The target is the flagellar protein FliL from Candidatus Paracaedibacteraceae.

Target sequence: MFFSFILQNVVAESEKKSETSTLSVETYWEVPALIIPVVKGDQVYAYVRILVQVMTKDTTSIYAYKVYYPLIQDRFFRDIYGALCDQWLPGKEPNQNTIEKRLQRVLDNLVGPDKLAVYIVNFYFYKPEKKN

Starting binder sequence: QREEEEEDELFKDFIEKMHKEFQEKLEKRRKNSGGSSKDKDEFLYDYAYLLQIKAAEFFDDLLAAREQ

Predicted complex (target, then binder):
Amino acid sequence: MFFSFILQNVVAESEKKSETSTLSVETYWEVPALIIPVVKGDQVYAYVRILVQVMTKDTTSIYAYKVYYPLIQDRFFRDIYGALCDQWLPGKEPNQNTIEKRLQRVLDNLVGPDKLAVYIVNFYFYKPEKKN
Amino acid sequence: QREEEEEDELFKDFIEKMHKEFQEKLEKRRKNSGGSSKDKDEFLYDYAYLLQIKAAEFFDDLLAAREQ
């Protein structure tokens, strides 16, 4: 979903930027989807797709943080990969709120608290149809 | 809404392909190396990183096709 849904929503959401600064600023950054395998032992048991939006907590344009975009993507990926490997239990879906809190911590560590907020827009857990 | 279902199905198809290829590589590695635990961890992380790259390429291509 999510490139199509995100990209269509980004176009629609950019049209709603009247509440932001006087410049034609994006209200949020649509992070490219996080596609993360859930690894236990030497096996992949499932895949998580996480669609997130990152926005400033103040009136600053999200583009002011553009230099951080690759670092944020990398650190999101690394943190969630490790968390799913360590904390997910077979037979249960990962907790979306816990993942969102982890992502917020990543942002706070990178750029400081009170700068950027993250919200999970879509969370999809998929187990491959055939036995591994 | 209907487009979301189509995107989910395309995502599932992409994942099934990647998962199958991963399983084949994993079996080949088990036969060839005997697989220490550290080598397995690196192999699995490399797969995870490759998956992220391939997913980005897949969805970029999907977007380009829809612009026709």

All structures and binding effects described here are predicted by computation; none has been measured in the laboratory.

The first candidate is His19Gln + Phe59Leu + Leu63Phe, and its predicted affinity is much lower. Gln19, in the binder's first helix, preserves the histidine's hydrogen bond and packing with target Tyr47 but gives up target Val44 and Pro128. The other two positions, in the second helix, hardly engage the target, so losing the histidine ring is the likeliest cause.

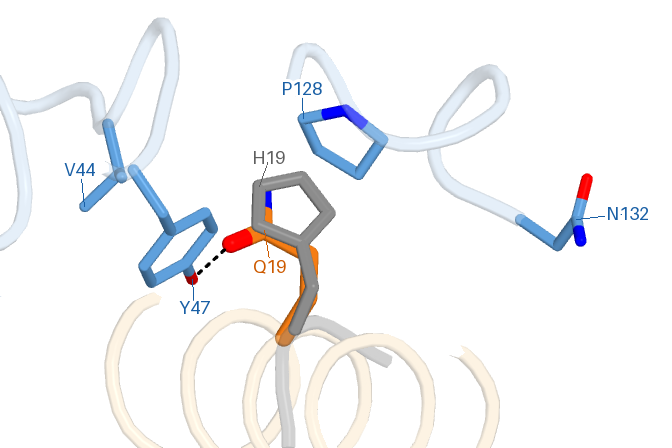
His19Gln near target Val44, Tyr47 and Pro128, with the old side chain gray, the new one orange and target residues blue. Dashes in these pictures mark polar contacts in a single prediction; the text follows the consensus of the predictions, so the two can differ.

Glu3Asn + Leu51Trp leaves predicted affinity about the same. Position 3 makes no lasting contact, and Trp51 covers the same hydrophobic patch as leucine: target Ile35, Pro37 and Tyr47. New contacts from the first helix may be offset by binder Tyr47 losing its hold on target Tyr47. The starting sequence remains the working design.

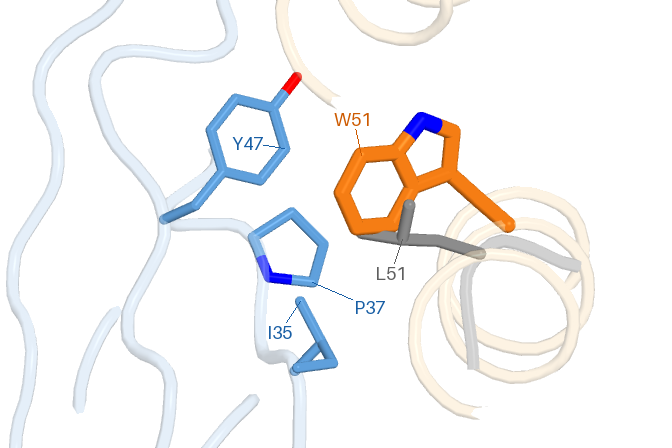
Leu51Trp beside target Ile35, Pro37 and Tyr47.

With Phe22Tyr + Ser33Thr + Leu44Asn, predicted affinity increases. Tyr22 still packs against target Val44, adds Gln43, and hydrogen-bonds to the target backbone at Asp42 and Val44, which the hydroxyl-free phenylalanine ring cannot do. Asn44 keeps target Val39 while withdrawing a greasy side chain from charged Asp42, and position 33 stays off the interface. Either polar change could contribute, and all three edits enter the working design.

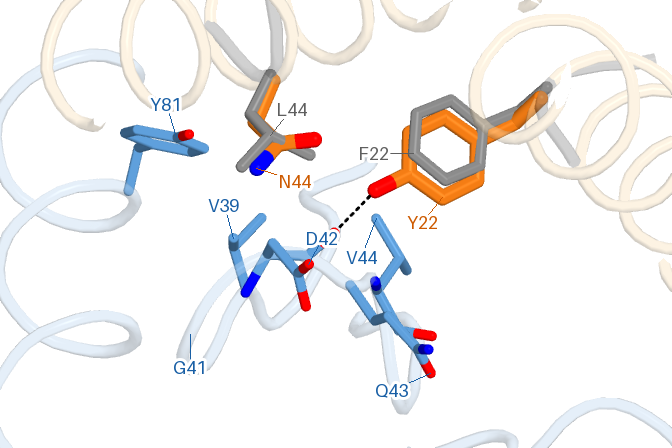
Leu44Asn and Phe22Tyr with target Val39, Asp42, Gln43 and Val44.

Phe11Trp + Tyr47Lys is expected to hurt badly. Trp11 retains the phenylalanine's partners, target Ile35, Arg49 and Tyr124. Lys47, however, loses the tyrosine's packing on target Pro37, Val44 and Tyr47, along with its hydrogen bond. Binder Ala48 and Leu51 lose contacts too, suggesting that a flexible, charged chain cannot support this hydrophobic region. Both edits are dropped.

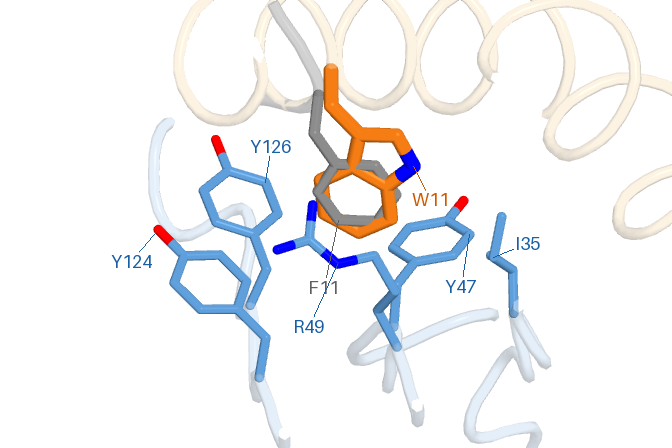
Phe11Trp near target Ile35, Arg49 and Tyr124, with the old binder laid onto the new pose.

Predicted affinity is higher for Asp8Glu + Glu16Gln, which becomes the working design. The longer Glu8 keeps the salt bridge to target Arg49 and also packs against and hydrogen-bonds to target Tyr126. Gln16 gives up Tyr126 and Pro128 but still hydrogen-bonds to the backbone of target Glu129, now without placing a negative charge beside that acid. Better reach and less repulsion are both plausible explanations.

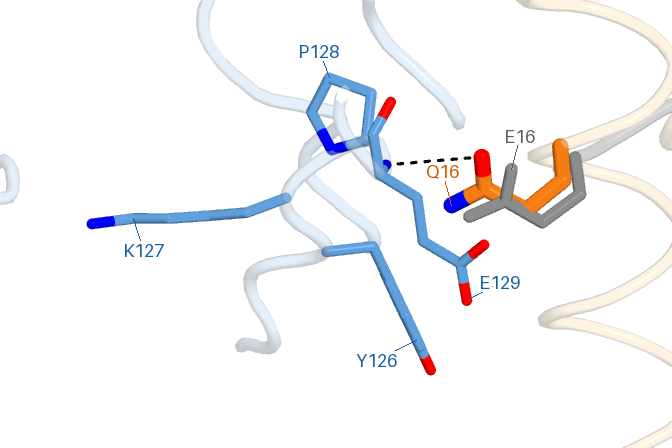
Glu16Gln beside target Tyr126, Lys127, Pro128 and Glu129.

Met18Val + His19Trp + Tyr49Leu sharply decreases predicted affinity and is set aside. Binder positions 18 and 49 have little contact with the target. Trp19 rests on target Gln43 and Val44, abandoning Tyr47 and Pro128, while the binder shifts and Glu8 loses its salt bridge. Neither the ringless glutamine nor the bulky tryptophan reproduces histidine's contacts, which suggests a site selective for shape.

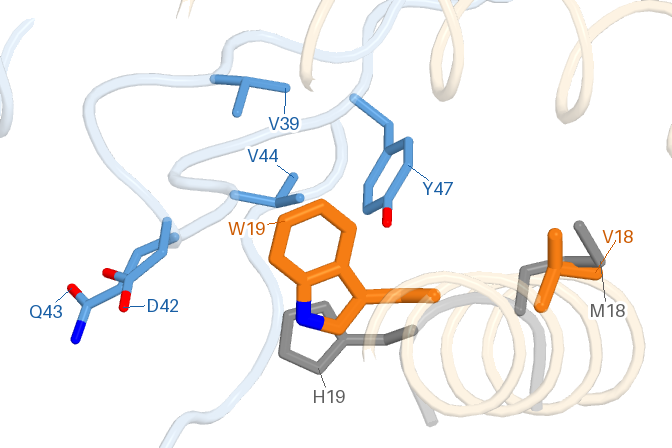
His19Trp and Met18Val near target Gln43, Val44 and Tyr47, with the old binder laid onto the new pose.

Ile53Met + Phe59Tyr makes no real difference to predicted affinity and is not kept. Position 53 lies outside the interface. In the working design Phe59 has come to pack against target Ala33, Ile35 and Arg49, whereas Tyr59 holds only Ala33. Those extra contacts therefore seem dispensable, at least while an aromatic ring remains.

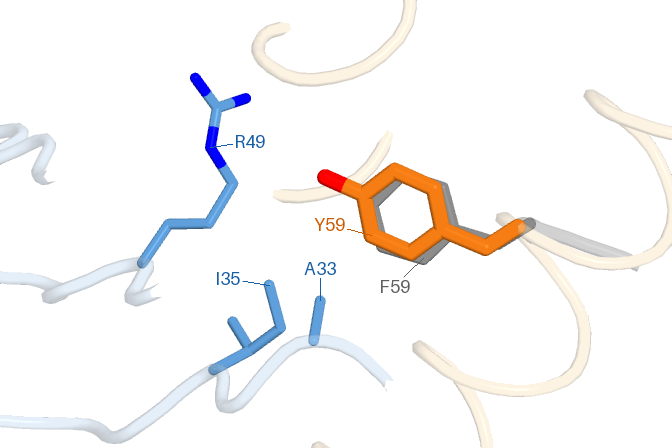
Phe59Tyr with target Ala33, Ile35 and Arg49.

Predicted affinity also holds steady with Leu26Asp + Asp41Tyr, so the working design stays. Leu26 packs against target Asp42, while Asp26 only grazes Gln43, and binder position 41 makes no lasting contact either way. Binder Tyr22 and Asn44 form backbone hydrogen bonds in this part of the target, perhaps making up for the leucine.

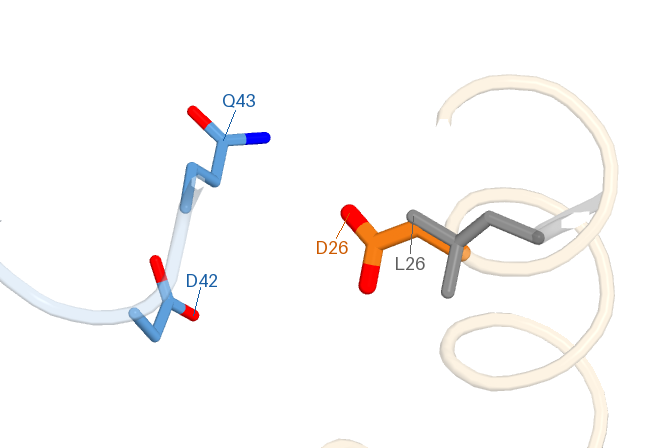
Leu26Asp near target Asp42 and Gln43.

For Tyr22Ile + Tyr47Glu, predicted affinity is far lower. No reliable binding arrangement emerges, so only the old contacts offer clues. The edits remove the ring lying on target Val44 and the ring lying on target Pro37 and Tyr47. As with lysine, a charge at binder position 47 probably suits that surface poorly, though Ile22 may share the blame. Neither is retained.

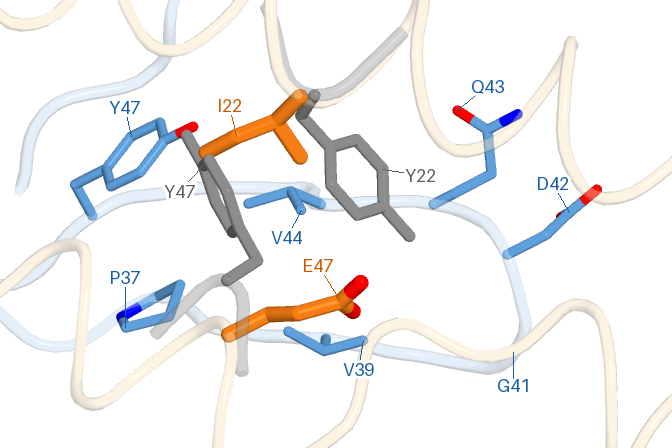
Tyr22Ile and Tyr47Glu with target Pro37, Val44 and Tyr47.

Ile15Glu + Arg30Tyr brings a large decrease in predicted affinity and is discarded. Ile15 supplies a nonpolar surface against the ring of target Tyr47, which charged Glu15 merely brushes. Tyr30 forfeits the arginine's salt bridge to target Asp42 and finds no replacement partner. Either loss could account for the drop.

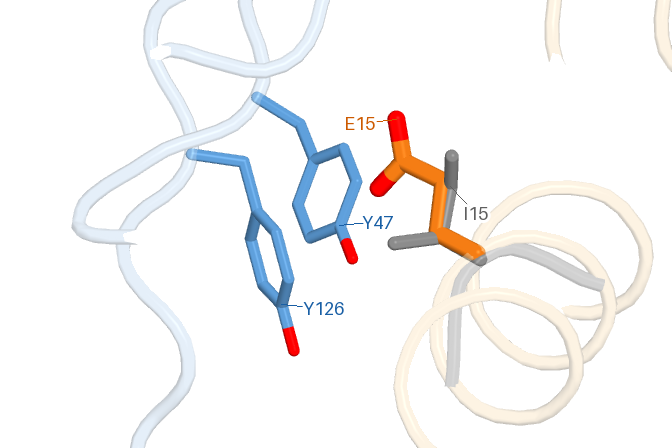
Ile15Glu near target Tyr47 and Tyr126, with the old binder laid onto the new pose.

Ala48Lys + Gln52Tyr + Phe59Ile is expected to hurt severely, and the working design stands. The complex is too uncertain to read new contacts from. Previously, Ala48 nestled among target Pro37, Phe77 and Tyr81, and the Gln52 amide hydrogen-bonded to the target backbone at Ala33 and Ile35. Larger side chains could crowd both sites, and the ring at binder position 59 is gone as well.

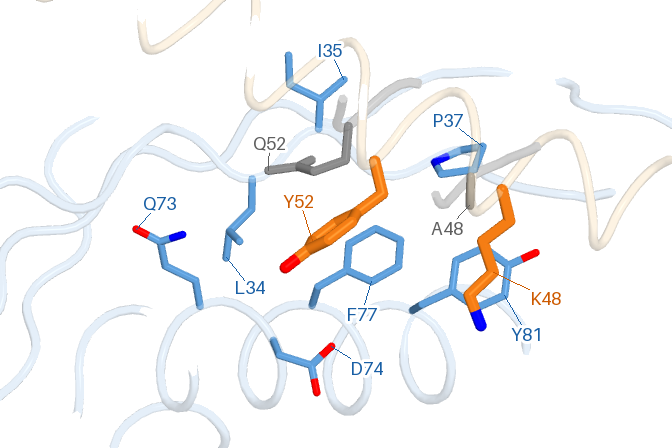
Gln52Tyr and Ala48Lys with target Ile35, Pro37, Phe77 and Tyr81.

Gln23Val + Lys40Ile is expected to help, and both edits join the working design. Val23 just reaches target Asn132, where glutamine had no lasting contact. Ile40 packs against target Asp42, whereas lysine lay against Gly41, and binder Gln16 gains a hydrogen bond to the backbone of target Lys127. These modest changes do not clearly explain the gain.

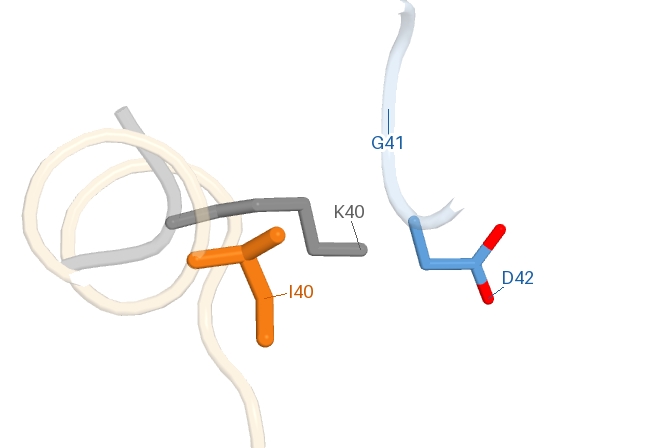
Lys40Ile beside target Gly41 and Asp42.

Predicted affinity falls steeply with Lys12Met + Ala55Tyr, which is not adopted. Each position keeps its partner, target Tyr126 for Met12 and target Ile35 for Tyr55, but binder Glu8 loses its salt bridge and hydrogen bond. A large ring in alanine's place may push the neighboring helix out of position, although the methionine's effect cannot be separated.

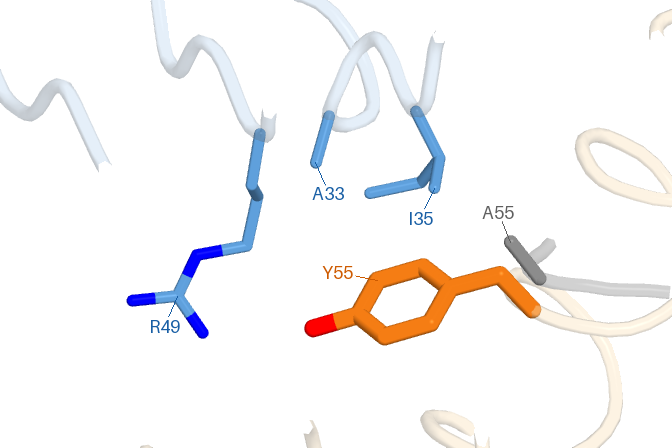
Ala55Tyr near target Ala33, Ile35 and Arg49.

Phe11Ile + Met18Gln has essentially no effect on predicted affinity and is left out. Ile11 still packs against target Arg49 and Tyr126, and binder Ile15 picks up the contact with target Ile35 that phenylalanine made. Position 18 remains off the interface. Position 11 apparently can do without an aromatic ring.

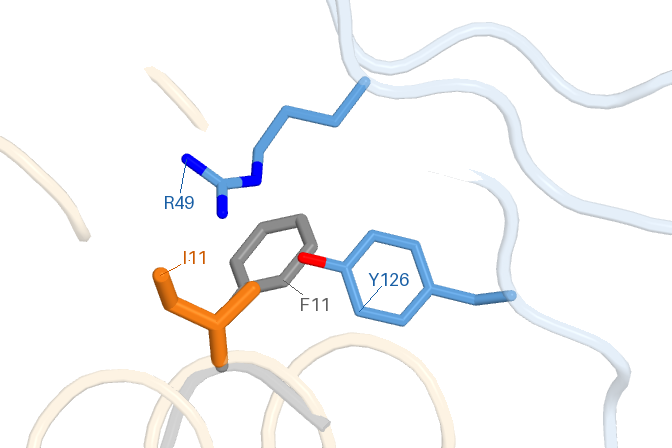
Phe11Ile with target Arg49 and Tyr126, the old binder laid onto the new pose.

With Ala48Asp + Phe59Val, predicted affinity is much lower, and the working design is unchanged. Asp48 hydrogen-bonds to target Tyr81 but loses alanine's packing on Pro37, Phe77 and Tyr81. The binder shifts, and Val59 meets target Pro32 instead of Ile35 and Arg49. A hydrogen bond probably cannot repay the cost of placing a charge in this nonpolar site.

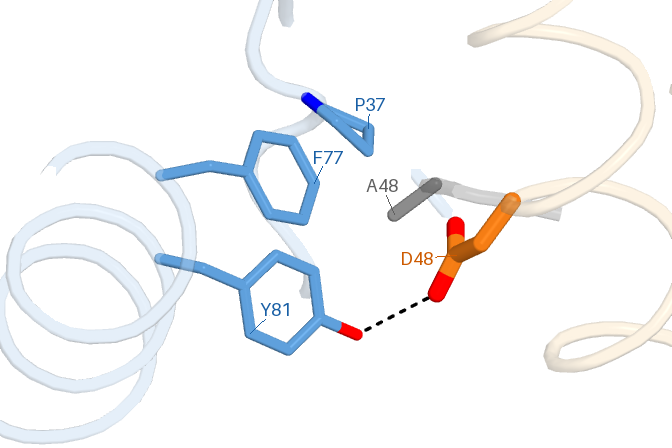
Ala48Asp among target Pro37, Phe77 and Tyr81.

Tyr45Trp + Tyr47Phe comes out about level in predicted affinity and is not carried forward. Trp45 keeps target Phe77 and Tyr81 and adds Arg78. Phe47 loses the hydrogen bond to target Tyr47 yet still packs against it and Pro37. Set beside the lysine and glutamate candidates, this suggests that the ring at binder position 47 matters more than its hydroxyl.

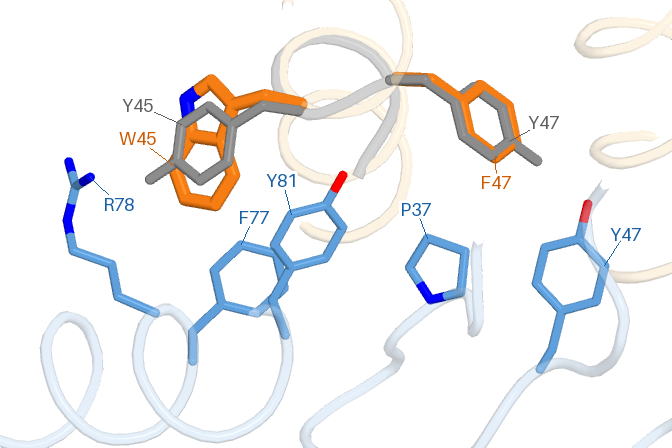
Tyr45Trp and Tyr47Phe with target Pro37, Tyr47, Phe77, Arg78 and Tyr81.

Glu8Arg + Ala48Leu lowers predicted affinity greatly and is rejected. Arg8 cannot pair with the like-charged target Arg49 and turns to target Tyr124. Leu48 keeps target Pro37 and Tyr81, but both it and binder Tyr45 lose Phe77. Charged and nonpolar replacements for Ala48 have all fared poorly, hinting at a size limit, though each came with other edits.

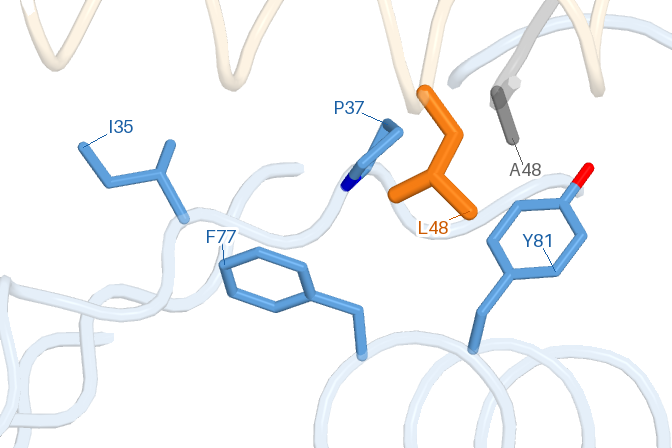
Ala48Leu near target Ile35, Pro37, Phe77 and Tyr81.

Leu26Lys + Asn44Ile is expected to hurt considerably and is also dropped. Lys26 gains a hydrogen bond to the backbone of target Asp42, but binder Arg30 loses its salt bridge to that residue, and Glu8 loses its own to target Arg49. Ile44 packs against target Val39 and Asp42 without asparagine's hydrogen bond to the Gly41 backbone. Lysine may compete with Arg30, or this loop may prefer a polar neighbor at binder position 44.

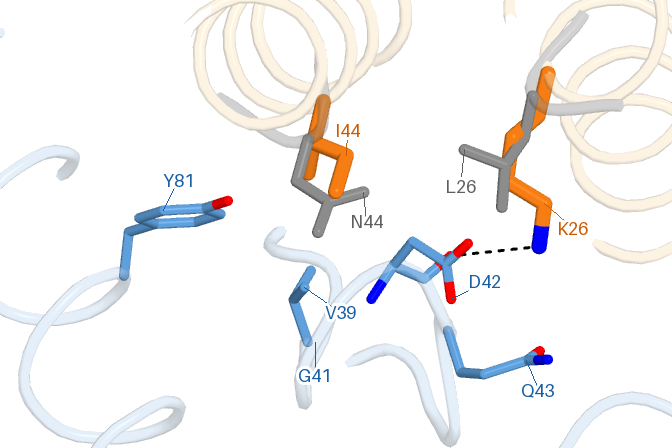
Asn44Ile and Leu26Lys with target Val39, Gly41 and Asp42.

The best design overall carries Asp8Glu + Glu16Gln + Phe22Tyr + Gln23Val + Ser33Thr + Lys40Ile + Leu44Asn. Its predicted affinity is far higher than that of the starting binder, and its interface is modelled with confidence.

Final binder sequence: QREEEEEEELFKDFIQKMHKEYVEKLEKRRKNTGGSSKDIDEFNYDYAYLLQIKAAEFFDDLLAAREQ

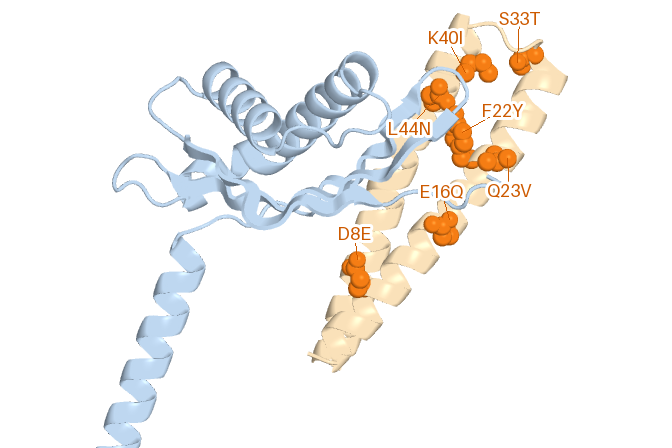
The final complex, with the target pale blue, the binder pale orange and side chains that differ from the start shown as orange spheres.

The predictions favor a binder that covers target Ile35, Pro37, Tyr47, Phe77 and Tyr81 with closely fitting, largely nonpolar side chains. On the binder, that means aromatic rings at 45 and 47, hydrophobic residues at 11, 15 and 51, and small alanines at 48 and 55. An aromatic residue at 59 is the safer choice, and His19 and Gln52 are worth preserving for their combined packing and hydrogen bonds.

Around that core, the predictions favor Glu8 opposite target Arg49, Arg30 opposite target Asp42, neutral Gln16 beside target Glu129, and Tyr22 and Asn44 along the target stretch from Val39 to Val44. They argue against charges at binder positions 15, 47 and 48, added bulk at 19, 48 and 55, and edits that disrupt the salt bridges. Because every candidate combines edits, these preferences are inferences, best supported where several replacements agree, as at binder positions 19, 47 and 48.